# Editing an antibody Fv against a MarR family regulator

The target was a MarR family DNA-binding transcriptional regulator from Cytophagales.

Target sequence: MPKEEFNPLALKEQICFPIYATSRLITRLYQPLLDEIGLTYTQYLVMMVLWENDNQKVTEIGNRLFLNTNTLTPLLNKLIQKKLISKQRDESDERAFIVTLSEEGKAMKTSAECIPEKLAQSVDIPLEEVALVKSAMWKFLNSVRD

Starting binder, with heavy (HC) and light (LC) chains each numbered sequentially: VH: QVQLQESGPGLVKPSETLSLTCTVSGFSLSNSALHWVRQAPGKGLEWLGVIILAEHPYYNTPFTSRLTISVDTSKNQFSLKLSSVTAADTAVYYCARSDESAFNHWGQGTLVTVSS VL: EIVLTQSPDFQSVTPKEKVTITCRASQSVFKQLHWYQQKPDQSPKLLIKHASESVSGIPSRFSGSGSGTDFTLTINSLEAEDAATYYCQQTNGYHHTFGQGTKLEIK

The two are predicted to dock like this:
Amino acid sequence: MPKEEFNPLALKEQICFPIYATSRLITRLYQPLLDEIGLTYTQYLVMMVLWENDNQKVTEIGNRLFLNTNTLTPLLNKLIQKKLISKQRDESDERAFIVTLSEEGKAMKTSAECIPEKLAQSVDIPLEEVALVKSAMWKFLNSVRD
Amino acid sequence: QVQLQESGPGLVKPSETLSLTCTVSGFSLSNSALHWVRQAPGKGLEWLGVIILAEHPYYNTPFTSRLTISVDTSKNQFSLKLSSVTAADTAVYYCARSDESAFNHWGQGTLVTVSS
Amino acid sequence: EIVLTQSPDFQSVTPKEKVTITCRASQSVFKQLHWYQQKPDQSPKLLIKHASESVSGIPSRFSGSGSGTDFTLTINSLEAEDAATYYCQQTNGYHHTFGQGTKLEIK
Repeated sequence: MPKEEFNPLALKEQICFPIYATSRLITRLYQPLLDEIGLTYTQYLVMMVLWENDNQKVTEIGNRLFLNTNTLTPLLNKLIQKKLISKQRDESDERAFIVTLSEEGKAMKTSAECIPEKLAQSVDIPLEEVALVKSAMWKFLNSVRD
Repeated sequence: QVQLQESGPGLVKPSETLSLTCTVSGFSLSNSALHWVRQAPGKGLEWLGVIILAEHPYYNTPFTSRLTISVDTSKNQFSLKLSSVTAADTAVYYCARSDESAFNHWGQGTLVTVSS
Repeated sequence: EIVLTQSPDFQSVTPKEKVTITCRASQSVFKQLHWYQQKPDQSPKLLIKHASESVSGIPSRFSGSGSGTDFTLTINSLEAEDAATYYCQQTNGYHHTFGQGTKLEIK
């Protein structure tokens, strides 16, 4: 169309809006699955970090999740209230805190193992496309966090 | 021309590791979803797993502790290793490539027998 | 795990007849359901992808329909060369599952 101008502010031309919208919508898809184990999405992310490696510093968890301590502390407090984790001062560094899974927190891993598959089954996207998106998003994350 | 070809020993002893290689041509391993499927004699097809974009493996649940799928892009090969085999692992093993999840290219299959 | 149940397990059919094979999924797979033909001592061959999409080089007598949990493969005028085992496959999520198979023989 010779009179049609490119609009750099058109929503459909933005690469970042689909990223934002997908993040919000995927979190919403998680919620019915996570309600069965009593977690919010961000609480679930903390648990996943600890299920990979227990006994981590609060700062290490924050770095893994792209969260600062001010955002992370309320999440940890909620998980402590649920008796899924504990937090203790590091013996070798009094300014650091170590987060440890409780026995209930360790046991919850089994209940959570089906959640990634069930989420994947709730969207009509071939696994090949999911893998492409994952690869591209990690390239973005690595480019901007450093 | 897309081609896939399985190779490996036809006989494996119990408790050992079954090792197979699929040699490919006509496409890039780095842009592909590549699967292993097996079929026990007289039985149906069983999906074992996939490796996607040469780096993202996904395994069928019963095999997660015994199965490794890997890629050697320099040789145009991807491989299956299945540890601790028993007679129940006797089957024809196929490699396949998928597009939009449909398995549109298959190797010819190779029979692996697990026997003393 | 998503289970696929095919019906019938076996059918003996007369050439030129219409044949219908069904595949029922234990939960919705949308249209991520594919059909394969396997002749004795051969690799499977893709017949229909995404429930109903044609595949290049496959005779037009093969068609597929369905979505969600109920799927059908139809062979509109059976030919002798269609004697084979037929499998449905679902690819929803991280796991892929095959049905148990349907064997067609010619009377």

All structures and binding changes described here were computed predictions, not experimental observations.

## Variant 1: LC histidine 95 to lysine

LC His95, in CDR-L3, lay against target Glu117 and hydrogen-bonded to it through both backbone and side chain. The edit left the predicted grip about as it was, and the starting binder remained the working design.

Lysine lost only the side-chain bond, for which its positive charge may have compensated.

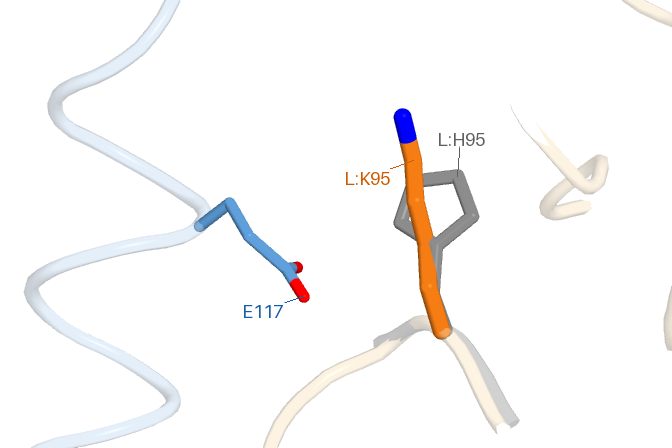
LC histidine 95 to lysine beside target Glu117, with the old side chain gray, the new one orange and the target blue. Dashes in these pictures mark polar contacts in a single prediction; the text counts only contacts that most of the models share.

## Variant 2: HC histidine 56 to arginine, LC glycine 93 to lysine, LC tyrosine 94 to lysine

HC His56 (CDR-H2) grazed target Ala131, Lys134 and Ser135, while LC Gly93 (CDR-L3) grazed target Glu117, Ala120, Gln121 and Leu127. LC Tyr94 rested against target Pro116, Glu117, Ala120 and Leu127, its backbone bonding to Glu117. Bearing these edits, the binder was predicted to bind far less strongly and was set aside.

It could not be placed confidently on the target. Crowding at LC position 93 was one possible cause.

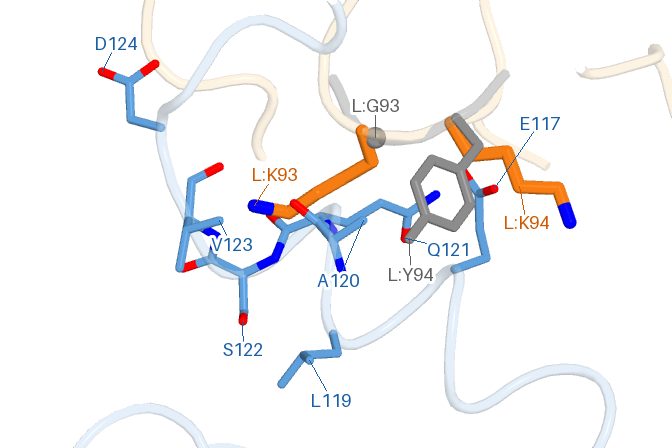
LC glycine 93 and tyrosine 94 to lysines, overlaid on the earlier pose near target Glu117, Ala120 and Gln121.

## Variant 3: LC glutamine 27 to threonine, LC phenylalanine 30 to methionine

In CDR-L1, LC Gln27 hydrogen-bonded to target Gln121, and LC Phe30 covered target Ser122, Val123 and Asp124. The variant was expected to bind much less readily and was dropped.

No reliable complex emerged. Threonine may have lacked glutamine's reach, or flexible methionine the ring's flat surface.

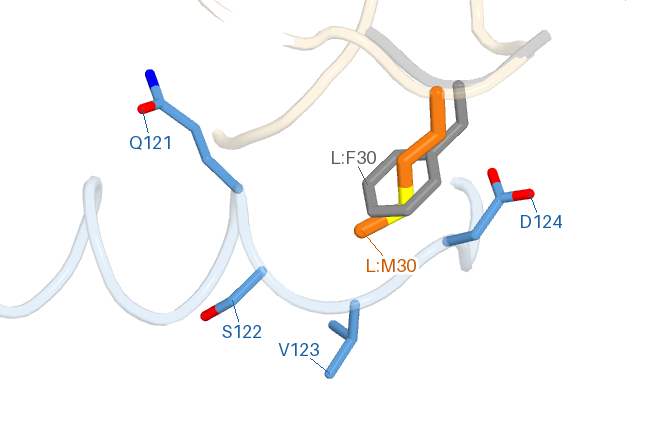
LC phenylalanine 30 to methionine beside target Ser122, Val123 and Asp124.

## Variant 4: HC alanine 33 to arginine, LC asparagine 92 to threonine, LC tyrosine 94 to phenylalanine

HC Ala33 (CDR-H1) touched target Glu128. LC Asn92 (CDR-L3) lay against target Gln121 and bonded to its backbone, while LC Tyr94 covered the patch around target Ala120. Together, the edits severely compromised predicted affinity and were discarded.

The pose was uncertain, leaving the cause unresolved, although arginine might not have fitted in alanine's space.

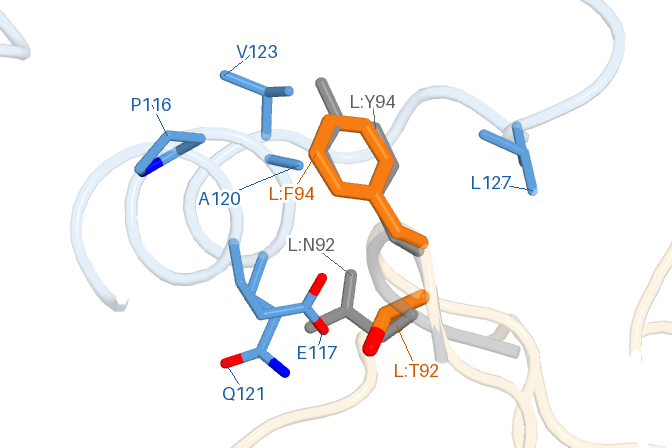
LC tyrosine 94 to phenylalanine and asparagine 92 to threonine near target Glu117, Ala120 and Gln121.

## Variant 5: HC glutamate 100 to leucine, HC serine 101 to glycine, LC tyrosine 94 to glutamine

In CDR-H3, HC Glu100 brushed target Pro126 and Glu128, and HC Ser101 bonded to that glutamate through backbone and side chain. LC Tyr94 spanned target Pro116, Glu117, Ala120 and Leu127. With these edits, the modelled binder held the target more firmly and became the working design.

HC Leu100 nestled against target Pro126 and Glu129, and both its backbone and that of HC Gly101 bonded to target Glu128. LC Gln94 kept the backbone bond to target Glu117 and the contact with Ala120. Elsewhere, HC His56 gained a hydrogen bond to target Ser135, while LC His95 lost one to target Glu117. Replacing a negative charge with nonpolar packing beside two target glutamates plausibly helped, though no edit was tested alone.

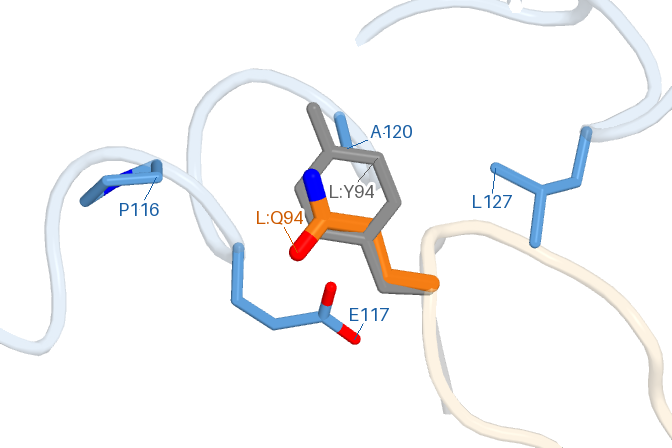
LC tyrosine 94 to glutamine beside target Pro116, Glu117, Ala120 and Leu127.

## Variant 6: HC tyrosine 58 to asparagine, HC serine 98 to glycine, LC glutamine 32 to asparagine

HC Tyr58 (CDR-H2) leaned on target Leu127. HC Ser98 (CDR-H3) hydrogen-bonded to target Glu128, and LC Gln32 (CDR-L1) to target Asp124. Applied to the working design, the edits strongly disfavored predicted binding and were not kept.

LC Asn32 preserved its bond, but the smaller HC residues scarcely reached their partners. HC Gly101 also lost its bond to target Glu128, and packing against target Glu129 and Val123 lapsed. Weakened contact with target Leu127 and Glu128 probably contributed.

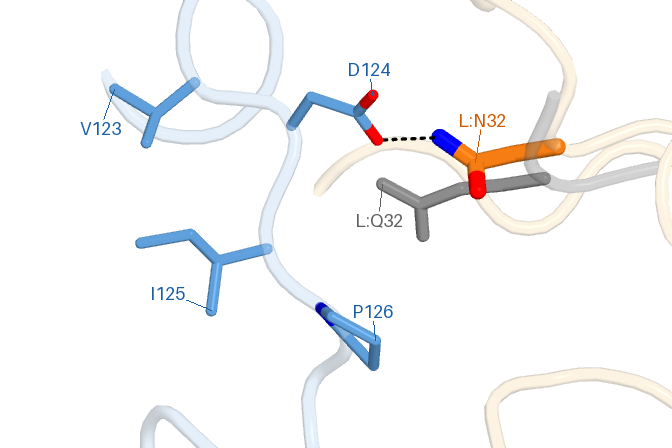
LC glutamine 32 to asparagine beside target Asp124 and its neighbours.

## Variant 7: HC leucine 100 to valine, HC glycine 101 to serine, LC glycine 93 to tyrosine

HC Leu100 contacted target Pro126 and Glu129 and, like HC Gly101, bonded to target Glu128. LC Gly93 skimmed the target around Ala120. These edits greatly loosened the predicted grip, so the working design stood.

No dependable pose was found. Serine had already been accommodated at HC position 101, making the shorter valine or bulky tyrosine likelier causes.

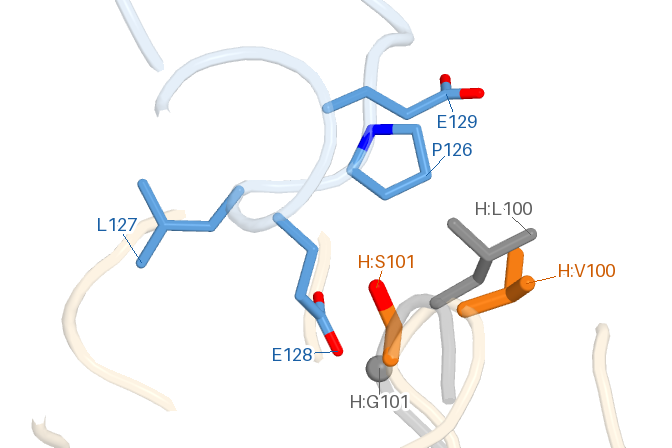
HC leucine 100 to valine and glycine 101 to serine, overlaid on the earlier pose near target Pro126 through Glu129.

## Variant 8: HC glycine 101 to lysine

HC Gly101 made a backbone hydrogen bond to target Glu128. Bearing lysine there, the binder was predicted to bind far less strongly, and glycine stayed.

The variant's placement was unreliable. Since glycine and serine had both fitted, the site probably lacked room for a long side chain, even one opposite in charge to the glutamate.

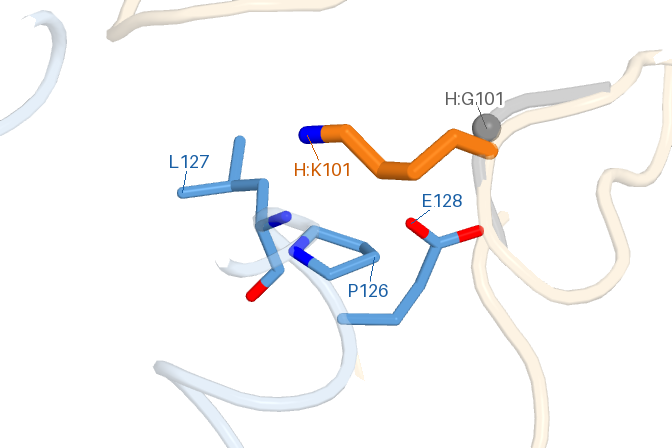
HC glycine 101 to lysine, overlaid on the earlier pose near target Pro126, Leu127 and Glu128.

## Variant 9: HC tyrosine 58 to isoleucine, LC phenylalanine 30 to asparagine

HC Tyr58 met target Leu127, and LC Phe30 lay across target Ser122 through Asp124. The edited binder was expected to bind much less readily and was abandoned.

It had no trustworthy pose. Losing broad aromatic packing was a plausible reason, consistent with variants 3 and 6, but neither ring was removed alone.

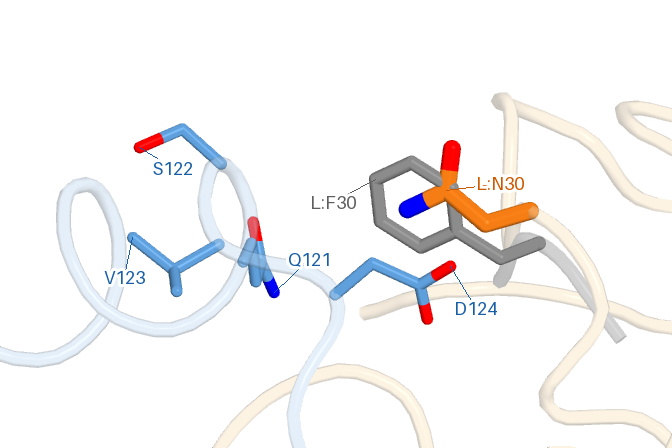
LC phenylalanine 30 to asparagine beside target Ser122, Val123 and Asp124.

## Variant 10: LC glycine 93 to arginine, LC glutamine 94 to isoleucine

LC Gly93 lightly touched the target around Gln121, while LC Gln94 contacted target Ala120 and bonded to Glu117. The pair of edits sharply reduced computed affinity and was rejected.

The complex could not be modelled confidently. Arginine may have crowded the target helix, or branched isoleucine may have distorted the binder's loop.

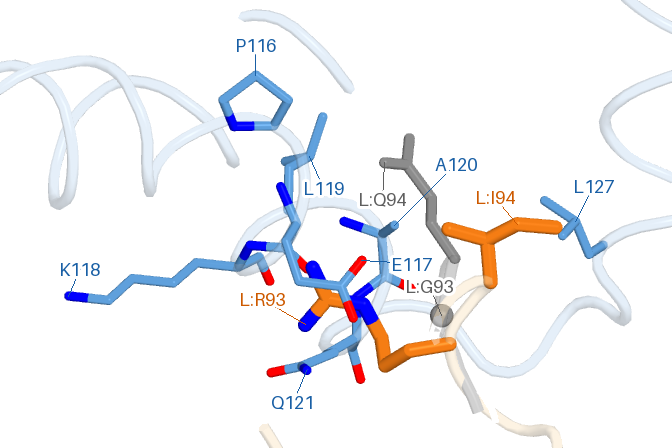
LC glycine 93 to arginine and glutamine 94 to isoleucine, overlaid on the earlier pose near target Glu117, Ala120 and Gln121.

## Variant 11: LC histidine 96 to phenylalanine

LC His96, in CDR-L3, only just reached target Leu127. With phenylalanine, the modelled binder held the target more firmly, and the edit joined the working design.

The new ring packed against that leucine, which likely suited a nonpolar partner better than polar histidine. LC His95 also regained its bond to target Glu117. The gain came despite HC Asp99 approaching the similarly charged target Glu128.

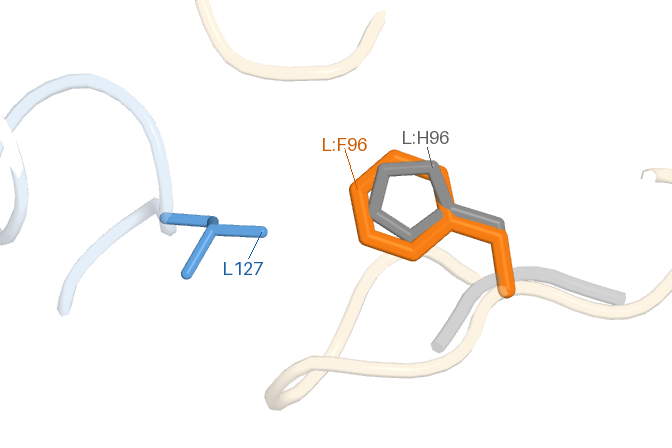
LC histidine 96 to phenylalanine beside target Leu127.

## Variant 12: HC histidine 56 to phenylalanine, LC histidine 95 to lysine

HC His56 by now lay against target Ala131 and Lys134 and hydrogen-bonded to Lys134 and Ser135. LC His95 touched and bonded to target Glu117. Applied to the working design, these edits favored predicted binding and were carried forward.

HC Phe56 gave up the hydrogen bonds but covered all three target residues. LC Lys95 contacted target Glu117 and bonded to it through the backbone. Lysine's neutral result in variant 1 suggested that phenylalanine's packing mattered more, although that test used a different background.

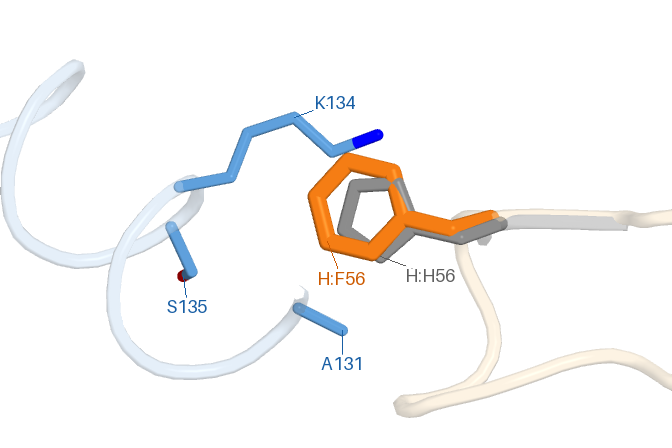
HC histidine 56 to phenylalanine beside target Ala131, Lys134 and Ser135.

## Variant 13: HC leucine 53 to phenylalanine, LC glycine 93 to threonine, LC lysine 95 to glutamine

HC Leu53 (CDR-H2) sat on target Ala131 and Leu132, LC Gly93 grazed the target around Gln121, and LC Lys95 engaged target Glu117. The edits loosened the predicted grip considerably and were discarded.

HC Phe53 kept leucine's partners. LC Thr93 pressed against target Gln121, while LC Asn92 lost that packing. LC Gln95 hardly reached target Glu117, and HC Tyr58 lost a hydrogen bond to target Lys134. A disturbed CDR-L3 seemed a likely contributor.

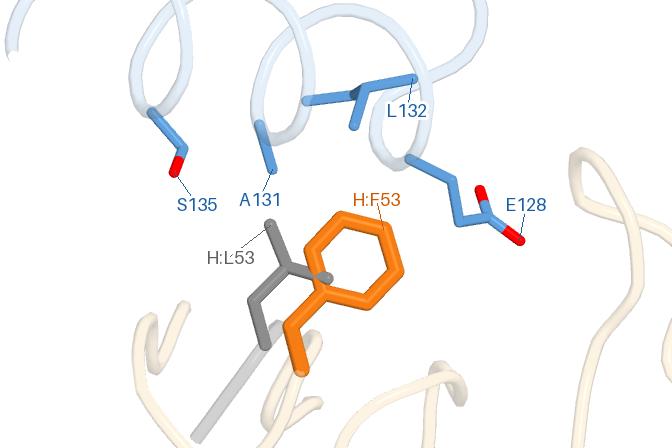
HC leucine 53 to phenylalanine beside target Glu128, Ala131, Leu132 and Ser135.

## Variant 14: HC leucine 53 to phenylalanine, LC glutamine 32 to aspartate, LC glycine 93 to aspartate

HC Leu53 contacted target Ala131 and Leu132, LC Gln32 bonded to target Asp124, and LC Gly93 lay near target Glu117. Bearing these edits, the binder was predicted to bind far less strongly and was dropped.

No convincing pose remained, but the new aspartates could have been repelled by those acidic target residues.

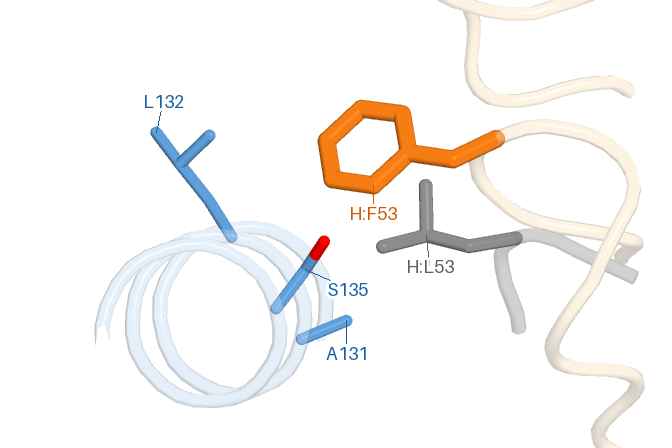
HC leucine 53 to phenylalanine near target Ala131, Leu132 and Ser135.

## Variant 15: LC asparagine 92 to aspartate

LC Asn92 rested against target Gln121 and hydrogen-bonded to its backbone. With aspartate, the binder was expected to bind much less readily, so asparagine stayed.

The binding geometry was uncertain. Aspartate has nearly the same shape, so its negative charge or its inability to donate a side-chain hydrogen bond was probably responsible.

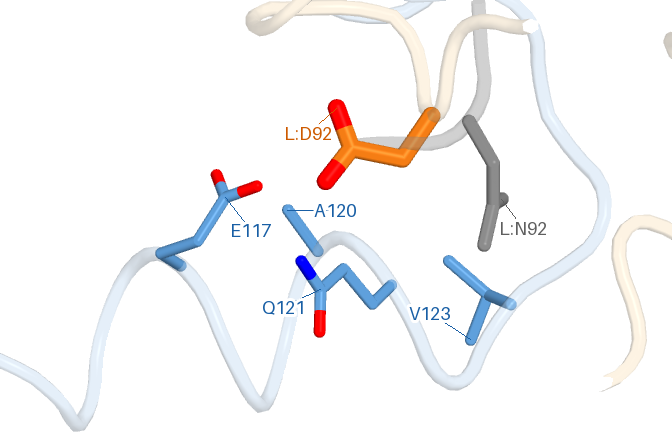
LC asparagine 92 to aspartate, overlaid on the earlier pose near target Glu117, Ala120 and Gln121.

## The final design and what this target wants

Variant 12 was the best overall, with far stronger predicted binding than the start. Its accumulated edits gave HC Phe56, Leu100 and Gly101, and LC Gln94, Lys95 and Phe96.

Final sequence: VH: QVQLQESGPGLVKPSETLSLTCTVSGFSLSNSALHWVRQAPGKGLEWLGVIILAEFPYYNTPFTSRLTISVDTSKNQFSLKLSSVTAADTAVYYCARSDLGAFNHWGQGTLVTVSS VL: EIVLTQSPDFQSVTPKEKVTITCRASQSVFKQLHWYQQKPDQSPKLLIKHASESVSGIPSRFSGSGSGTDFTLTINSLEAEDAATYYCQQTNGQKFTFGQGTKLEIK

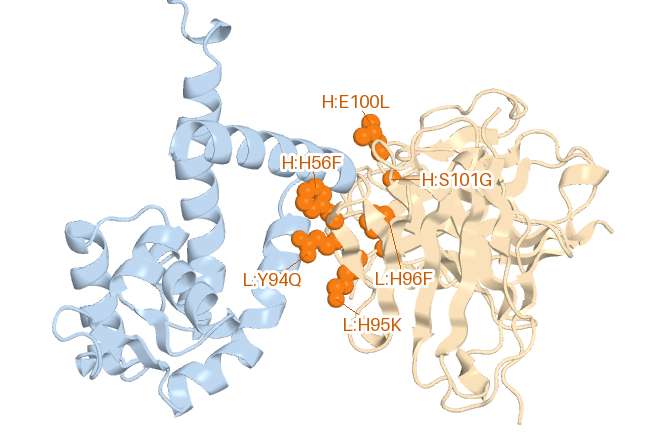
The final complex, with the target pale blue, the binder pale orange and side chains differing from the start as orange spheres.

The predictions favored nonpolar and aromatic packing: HC Tyr58 and LC Phe96 on target Leu127, HC Ile52, Leu53 and Phe56 around target Ala131, HC Leu100 on target Pro126, and LC Phe30 across target Ser122 through Asp124.

They also favored mostly neutral hydrogen-bond partners. HC Ser98 and the backbones of HC Leu100 and Gly101 held target Glu128. LC Gln27 and Asn92 met target Gln121, LC Gln32 met target Asp124, and the backbones of LC Gln94 and Lys95 met target Glu117.

Single edits argued for keeping HC position 101 small and avoiding aspartate at LC position 92. Combined edits suggested, less firmly, keeping LC Gly93 and the rings at HC position 58 and LC position 30, and adding no negative charge opposite this acidic surface.